# Substitutions in a minibinder directed at PhnN

A lone histidine provides the only aromatic side chain in a site otherwise rich in alanine and proline. The site belongs to ribose 1,5-bisphosphate phosphokinase PhnN from Rhodospirillales, and a 65-residue minibinder meets it with two helices. All structures and outcomes described here are model predictions, and none has been checked by experiment.

Target sequence: MTRGTLFLVTGASGSGKDSIIEAARQALGGDSAFAFPRRYVTRPGAAAGEDYVPVSPEAFRAMDARGDFALTWEAHGLAYGVPSSIEESLAEGRSVIVNVSRTVIDTARRRHSPVRVLVIHAPPEVLAERLRRRGRESAAEIAERLRGAAVPPPEGDDVTVIDNSGPLANAVERFLGALKEARPVPAG

Starting binder sequence: QNPFLRSYYKHWIKFVKKLLKEAKKNGKGSDEYKDILKPILKQLKKYQKKFDSDDDDDDDDDDDD

This is the structural model for those sequences.
């Protein structure tokens, strides 16, 4: 039986990764070979337009203690969890697509096989231009946002880079192609 | 080793250097702006050096201006 692939999607803020994931989910809607689980996040109150399950820090800790998360990380005072239900999906041969911090990629690689890492990339000129088009930020605020974007992407034989410097549709097409590629992941 | 990462560091470094050069020209950038960009450039050079490292004994050669 062929186990499903865990696709770890990462990329800088402003790279368009959430838009690409949502477009891919819509294009694959109803295809039981793919699962797009929601993350659990300890952000107070539901944020409009965000695709996650909000939980209190107390509930998050209880869920974590019970083993309800396959992966967890912290960023900006918040905790994030990927539900352990992905393990059932993968065992059934379904591929799982989830947006994660680069900090958990090595942990995920150790715990799951096969794993593919999809890096959503936009060059710095494109990121800066997207910020400028918003028209409300000072040059210093834009520079600060670039600081967060300058962190280098993960490495590995399991990494595919998806360029999103142009039309979103092109990046989505490449992203879907990567999801549908049925190749064994070499040990490594 | 990784052609994407080699190009990534080179491109980011070139871009941040360009922003710093433009900020110095005709007094265009604020001190705050430059104070944010300089550490970014320093960190990118550090990442690039680690990526391209021939050995782990390289001296700290990132000098502030």
């Amino acid at each position: 039986m062929t186990r499903g692939t865990l696709f770890l999607v990462t990329g800088a803020s402003g790279s368009g990764k959430d838009s690409i994931i949502e477009a891919a989910r819509q294009a694959l809607g109803g295809d039981s070979a793919f699962a797009f689980p929601r993350r659990y996040v300890t952000r107070p109150g539901a944020a409009a337009g965000e695709d996650y399950v909000p939980v209190s820090p107390e509930a998050f800790r209880a869920m974590d203690a019970r083993g309800d998360f396959a992966l967890t990380w912290e960023a900006h005072g918040l905790a994030y969890g990927v539900p352990s239900s992905i393990e059932e999906s993968l065992a059934e041969g379904r591929s799982v697509i989830v947006n994660v911090s680069r900090t958990v990629i090595d942990t995920a690689r150790r715990r799951h096989s096969p794993v593919r890492v999809l890096v959503i990339h936009a060059p710095p000129e494109v990121l800066a231009e997207r910020l400028r088009r918003r028209g409300r930020e000072s040059a210093a605020e834009i520079a600060e946002r670039l600081r967060g974007a300058a962190v280098p992407p993960p490495e590995g034989d399991d990494v595919t880079v998806i360029d999103n410097s142009g039309p979103l549709a092109n990046a989505v097409e490449r992203f879907l192609g990567a999801l549908k590629e049925a190749r064994p992941v070499p040990a490594g | 080793q990784n052609p994407f990462l080699r190009s990534y560091y080179k491109h980011w470094i070139k871009f941040v250097k360009k922003l710093l050069k433009e900020a110095k020209k005709n007094g265009k950038g604020s001190d705050e702006y430059k104070d944010i960009l300089k550490p970014i450039l320093k960190q990118l050079k550090k990442y690039q050096k680690k990526f391209d490292s021939d050995d782990d004994d390289d001296d700290d050669d990132d000098d502030d201006d």

Every substitution is in the binder, and residues numbered above 100 belong to the target. Each mutant is built on, and compared with, the running best, initially the starting design.

## Trp12Arg and Ile36Val

Trp12, in helix 1, lies against the target's Pro124, Leu146, Ala149 and Ala150, while Ile36, in helix 2, meets Ala140 and Ala143. The mutant is far inferior by the score, and no reliable bound arrangement emerges. Arginine probably suits this nonpolar patch poorly, although the shorter valine may contribute.

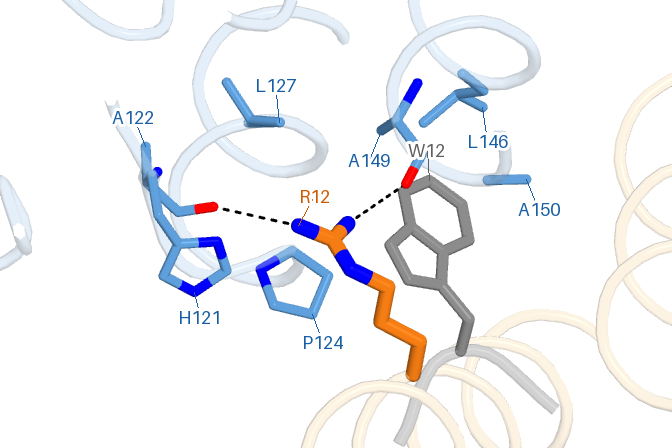
Trp12Arg near Pro124, Leu146, Ala149 and Ala150, with the old side chain gray, the new one orange and target residues blue. Here and below, any dashes link polar atoms that lie close in one sampled model; some don't hold up in repeat predictions, and the text doesn't count them.

## Tyr9Val and Ile40Gln

Tyr9 (helix 1) contacts Pro152, and Ile40 (helix 2) contacts Arg147. Together the substitutions are predicted to impair binding. Val9 retains Pro152, but Gln40 shifts to Ala150. Binder Tyr8 loses hydrogen bonds to the Ala150 and Val151 backbone, and Tyr33 leaves Ala143, suggesting that the helices sit differently.

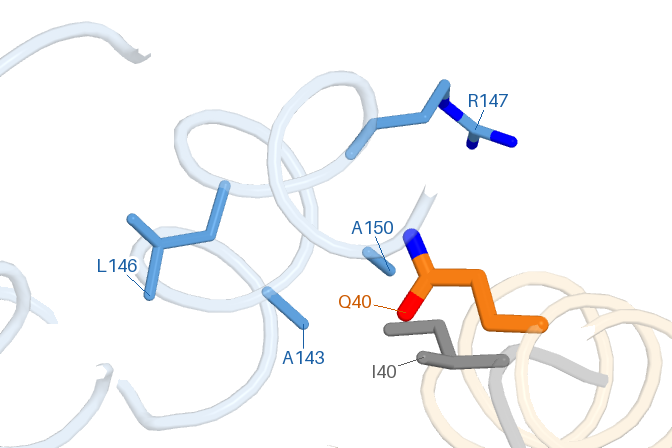
Ile40Gln beside target Arg147 and Ala150.

## Leu5Val and Phe15Leu

In helix 1, Leu5 touches Pro153 and Glu155, and Phe15 covers Pro124, Glu125 and Ala128. Predicted binding is severely impaired, and the model cannot place the binder with confidence. Both side chains shrink, plausibly loosening both ends of the helix's contact surface.

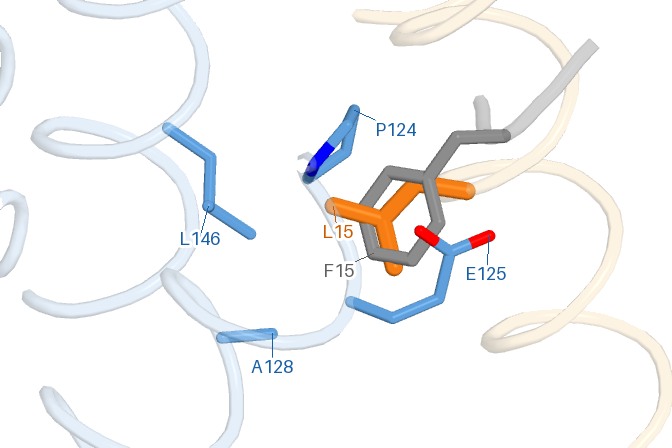
Phe15Leu near target Pro124, Glu125 and Ala128.

## Trp12His and Pro39Ala

Trp12 spans the patch from Pro124 to Leu146, whereas Pro39, in helix 2, only grazes Arg147. By the score, this mutant is inferior. His12 keeps Pro124, Ala149 and Ala150 but misses Leu146. Binder Tyr9 and Tyr47 gain contact with Ala150, yet Phe4 loses Pro153 and Tyr8 loses hydrogen bonds. The smaller, more polar ring probably covers the patch less well.

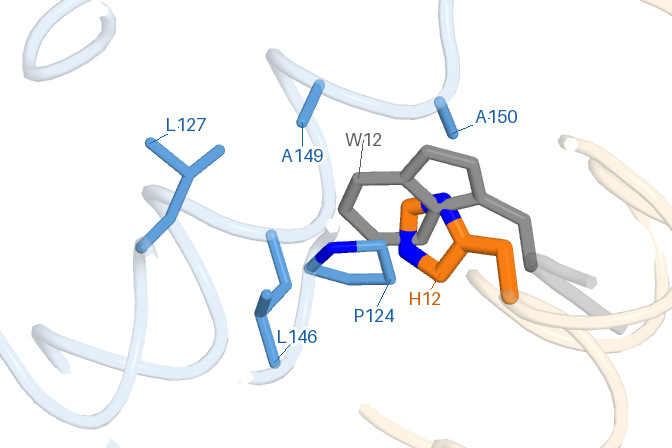
Trp12His facing target Pro124, Leu146 and Ala150.

## Ile40Leu and Leu44Ala

Along helix 2, Ile40 rests against Arg147 and Leu44 brushes Ala150. The pair is predicted to impair binding greatly, leaving no dependable model of the complex. Altered branching at position 40 or lost bulk at 44 could disturb the helix's seating, but the old contacts do not explain so large an effect.

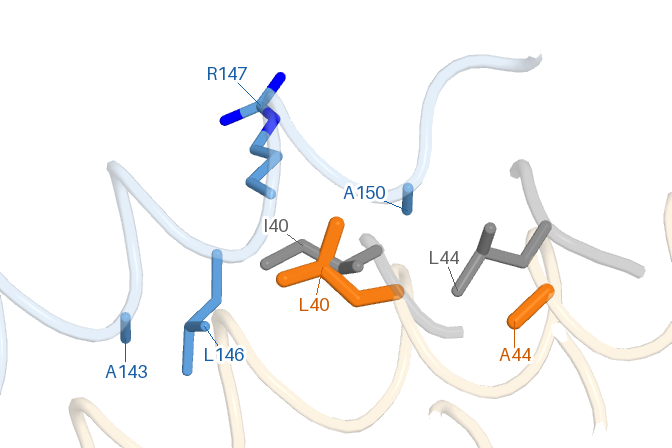
Ile40Leu and Leu44Ala near target Arg147 and Ala150.

## His11Ile

His11, in helix 1, touches Pro124 and Glu125 and hydrogen-bonds to the latter. The score is essentially unchanged, so the substitution is not kept. Ile11 contacts only Pro124, suggesting that the hydrogen bond adds little, perhaps because water competes for it.

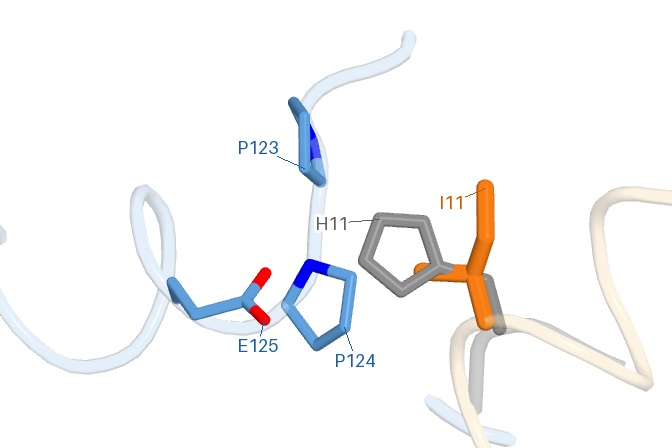
His11Ile beside target Pro124 and Glu125.

## Phe4Leu and Tyr9Phe

Phe4, early in helix 1, nestles among His121, Pro153 and Val161, while Tyr9 adjoins Pro152. This mutant proves markedly inferior by the score, and its position on the target is uncertain. Since Phe9 preserves a ring, losing the ring at position 4 is the likelier cause, though neither substitution is tested alone.

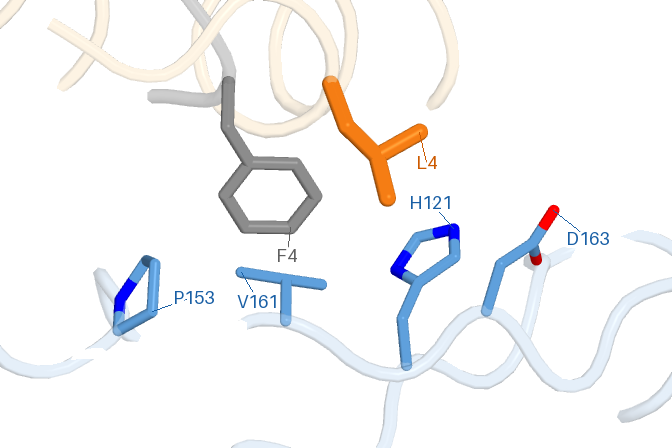
Phe4Leu among target His121, Pro153 and Val161.

## His11Val

The same histidine, with its Pro124 contact and Glu125 hydrogen bond, now becomes valine. Predicted binding hardly moves, and the starting design remains the running best. Like isoleucine, valine touches only Pro124, again implying that the polar contact is dispensable.

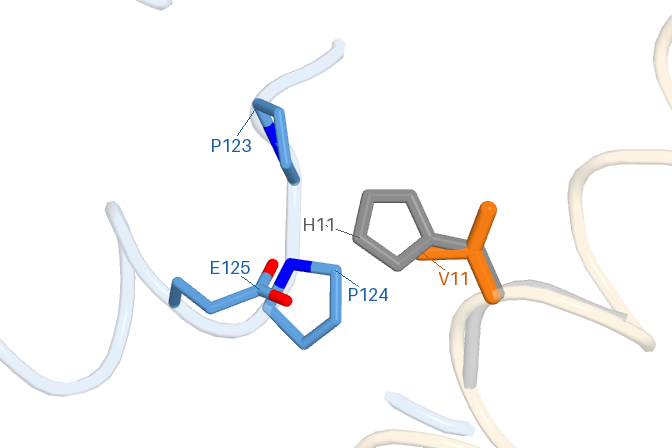
His11Val next to target Pro124 and Glu125.

## Tyr8Phe

Tyr8, in helix 1, contacts His121, Pro152 and Pro153 and hydrogen-bonds to the backbone of Ala149, Ala150 and Val151. Removing its hydroxyl is predicted to improve binding, and this mutant becomes the running best. Phe8 lies against Ala150, Val151, Pro152 and Pro153. The lost hydrogen bonds may not have repaid the cost of stripping water from the hydroxyl.

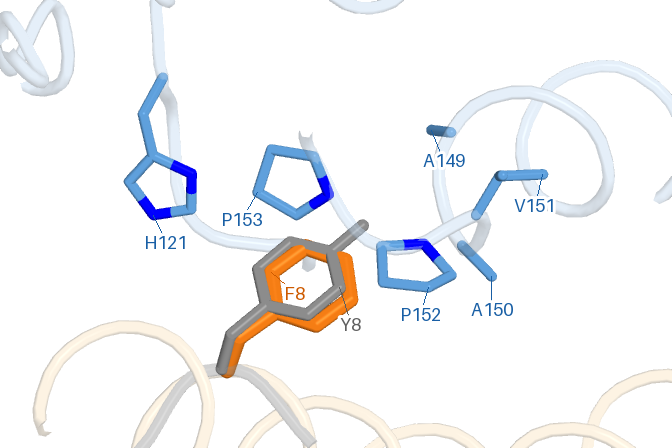
Tyr8Phe near the target stretch from Ala149 to Pro153.

## Asn2Arg and Pro39Ala

Asn2, at the start of helix 1, skims Glu155, as Pro39 does Arg147. The mutant is superior by the score, and both substitutions are carried forward. The new side chains remain marginal, but binder Ile40 gains Leu146 and Gln43 hydrogen-bonds to the Ala150 backbone, while Leu37 loses Ala143. Removing proline may regularize helix 2, and arginine may be drawn toward Glu155; their contributions cannot be separated.

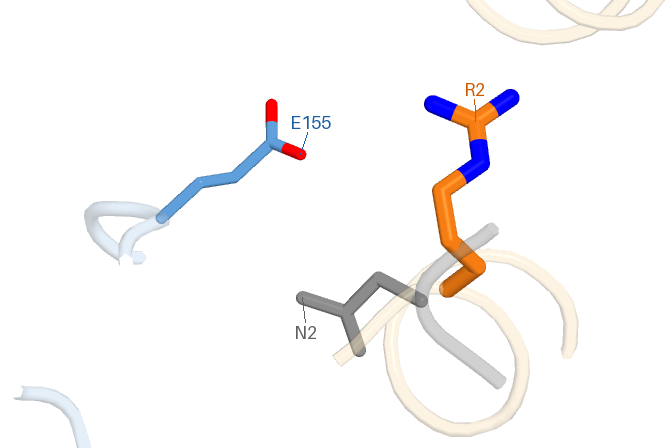
Asn2Arg near target Glu155.

## Leu5Ile and His11Asn

Leu5 meets Pro153 and Glu155, and His11 meets Pro124 and Glu125. The mutant is level with the running best by the score and is set aside. Ile5 keeps only Glu155, and Asn11 scarcely reaches Pro124. A new salt bridge from binder Arg2 to Glu155 may offset these losses.

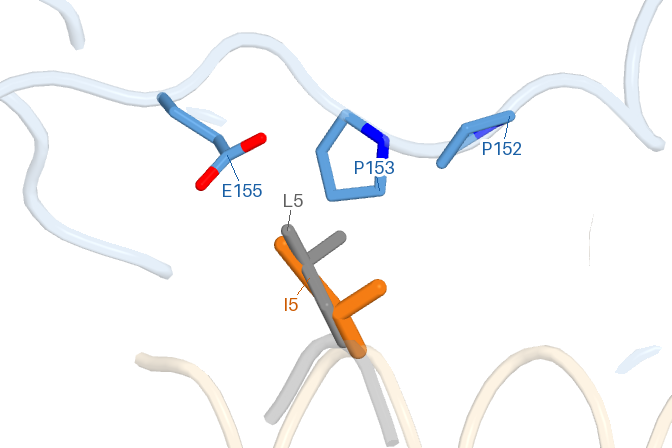
Leu5Ile beside target Pro153 and Glu155.

## Leu44Ile and Tyr47Leu

In the running best, Leu44 contacts Ala150 and Tyr47, further along helix 2, contacts Pro152. No appreciable change in binding is predicted, and neither substitution is retained. Both contacts survive, so other sizeable hydrophobic side chains appear adequate here.

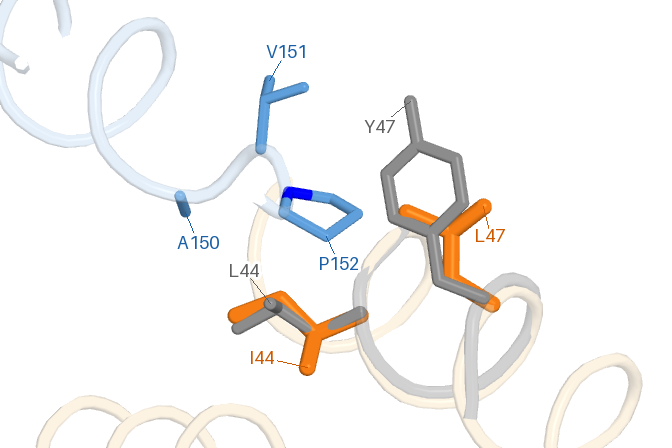
Leu44Ile and Tyr47Leu near target Ala150 and Pro152.

## Ile40Thr and Gln43Met

Ile40 now touches Leu146 and Arg147, while Gln43, a turn along helix 2, hydrogen-bonds to the Ala150 backbone. These substitutions are predicted to improve binding and both enter the running best. Thr40 keeps only Arg147, Met43 lies across Ala150 and Val151, and binder Ile36 gains Arg147. Methionine plausibly suits the nonpolar surface while threonine preserves isoleucine's branching, but neither can be credited alone.

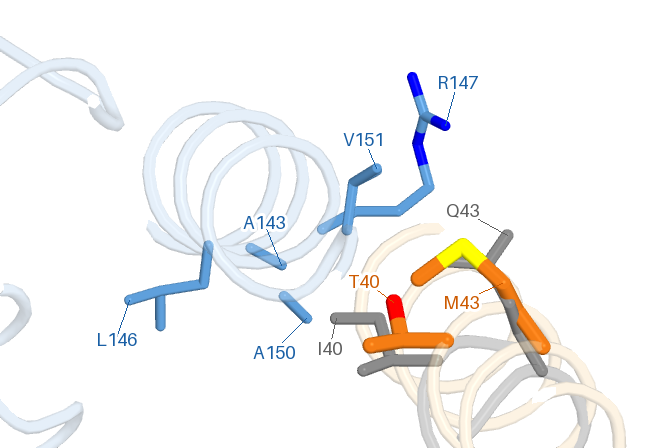
Ile40Thr and Gln43Met near target Arg147, Ala150 and Val151.

## Gln1Ser and Lys28Gly

Gln1, at the binder's tip, lightly touches Gly156 and Val159; Lys28, in the loop between the helices, has no lasting target contact. The score stays about the same, and the running best stands. Neither new residue engages the target consistently, as befits peripheral positions.

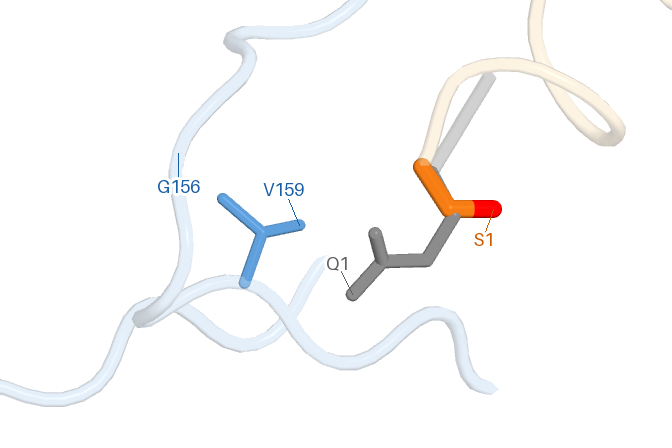
Gln1Ser near target Gly156 and Val159.

## Asn26Asp and Tyr33Glu

Asn26, late in helix 1, makes no sustained target contact, while Tyr33, in helix 2, covers Ala139 and Ala143. Predicted binding is comparable, and the pair is not adopted. Glu33 touches Ala139 and Ala140, and binder Leu37 regains Ala143, perhaps compensating for the ring.

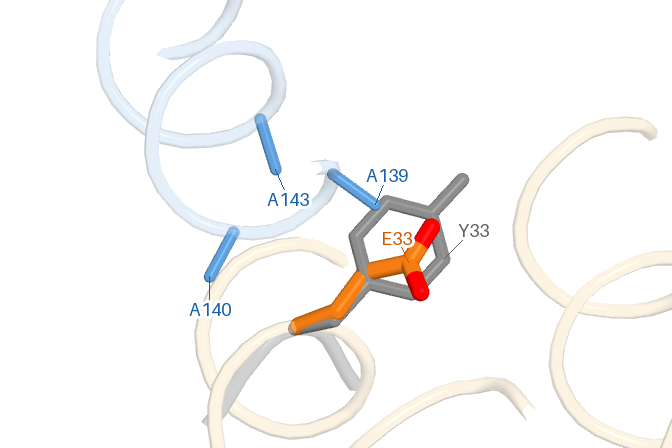
Tyr33Glu beside target Ala139, Ala140 and Ala143.

## Phe8His and Tyr33Phe

Phe8 now contacts His121 and the stretch from Ala150 to Pro153, while Tyr33 meets Ala139 and Ala143. The mutant is inferior by the score and is discarded. Phe33 keeps the same contacts, whereas His8 hydrogen-bonds to the Ala150 backbone but loses His121 and Val151. Position 8 is thus the likelier cause, consistent with a preference for a nonpolar ring.

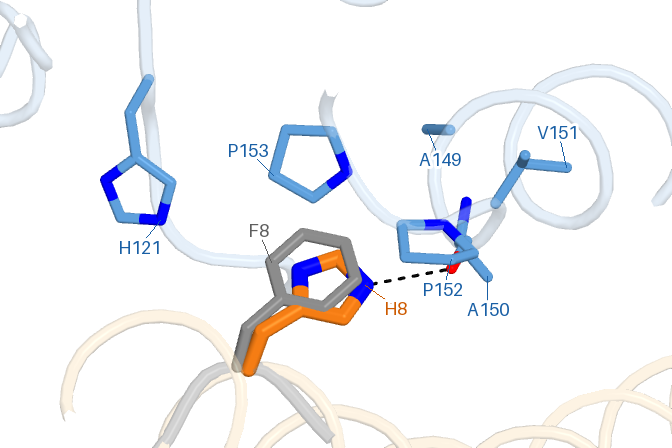
Phe8His near target His121, Ala150, Val151 and Pro153.

## What the target asks of a binder

The best design overall carries Asn2Arg, Tyr8Phe, Pro39Ala, Ile40Thr and Gln43Met. It is far superior to the start by the score, and its interface is predicted with confidence.

Final binder sequence: QRPFLRSFYKHWIKFVKKLLKEAKKNGKGSDEYKDILKATLKMLKKYQKKFDSDDDDDDDDDDDD

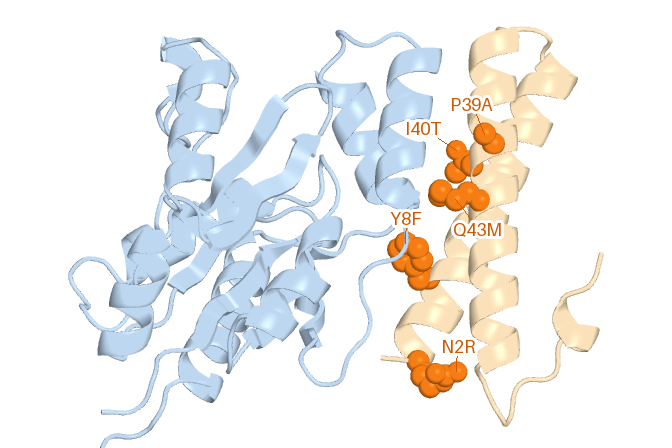
The final complex, with the target pale blue, the binder pale orange and side chains that differ from the start as orange spheres.

The predictions favor large aromatic side chains along binder helix 1: Phe4 against the target's His121 and Val161, Phe8 against Ala150 through Pro153, Trp12 between Pro124 and Leu146, and Phe15 beside Ala128. The evidence is cleanest at position 8, since the others change only in pairs. In helix 2, they favor Ile36 against Ala140 and Ala143, Thr40 with Met43 along Arg147 to Val151, and hydrophobic bulk at 44 and 47. Arg2 and Ala39 are favored together, while positions 11 and 33 appear tolerant.

The changes to avoid, on these predictions, are shrinking the aromatic anchors, putting polar or charged side chains at 8 or 12, and the combinations that place glutamine or leucine at 40. Covering the target's nonpolar surface appears to matter more than adding hydrogen bonds.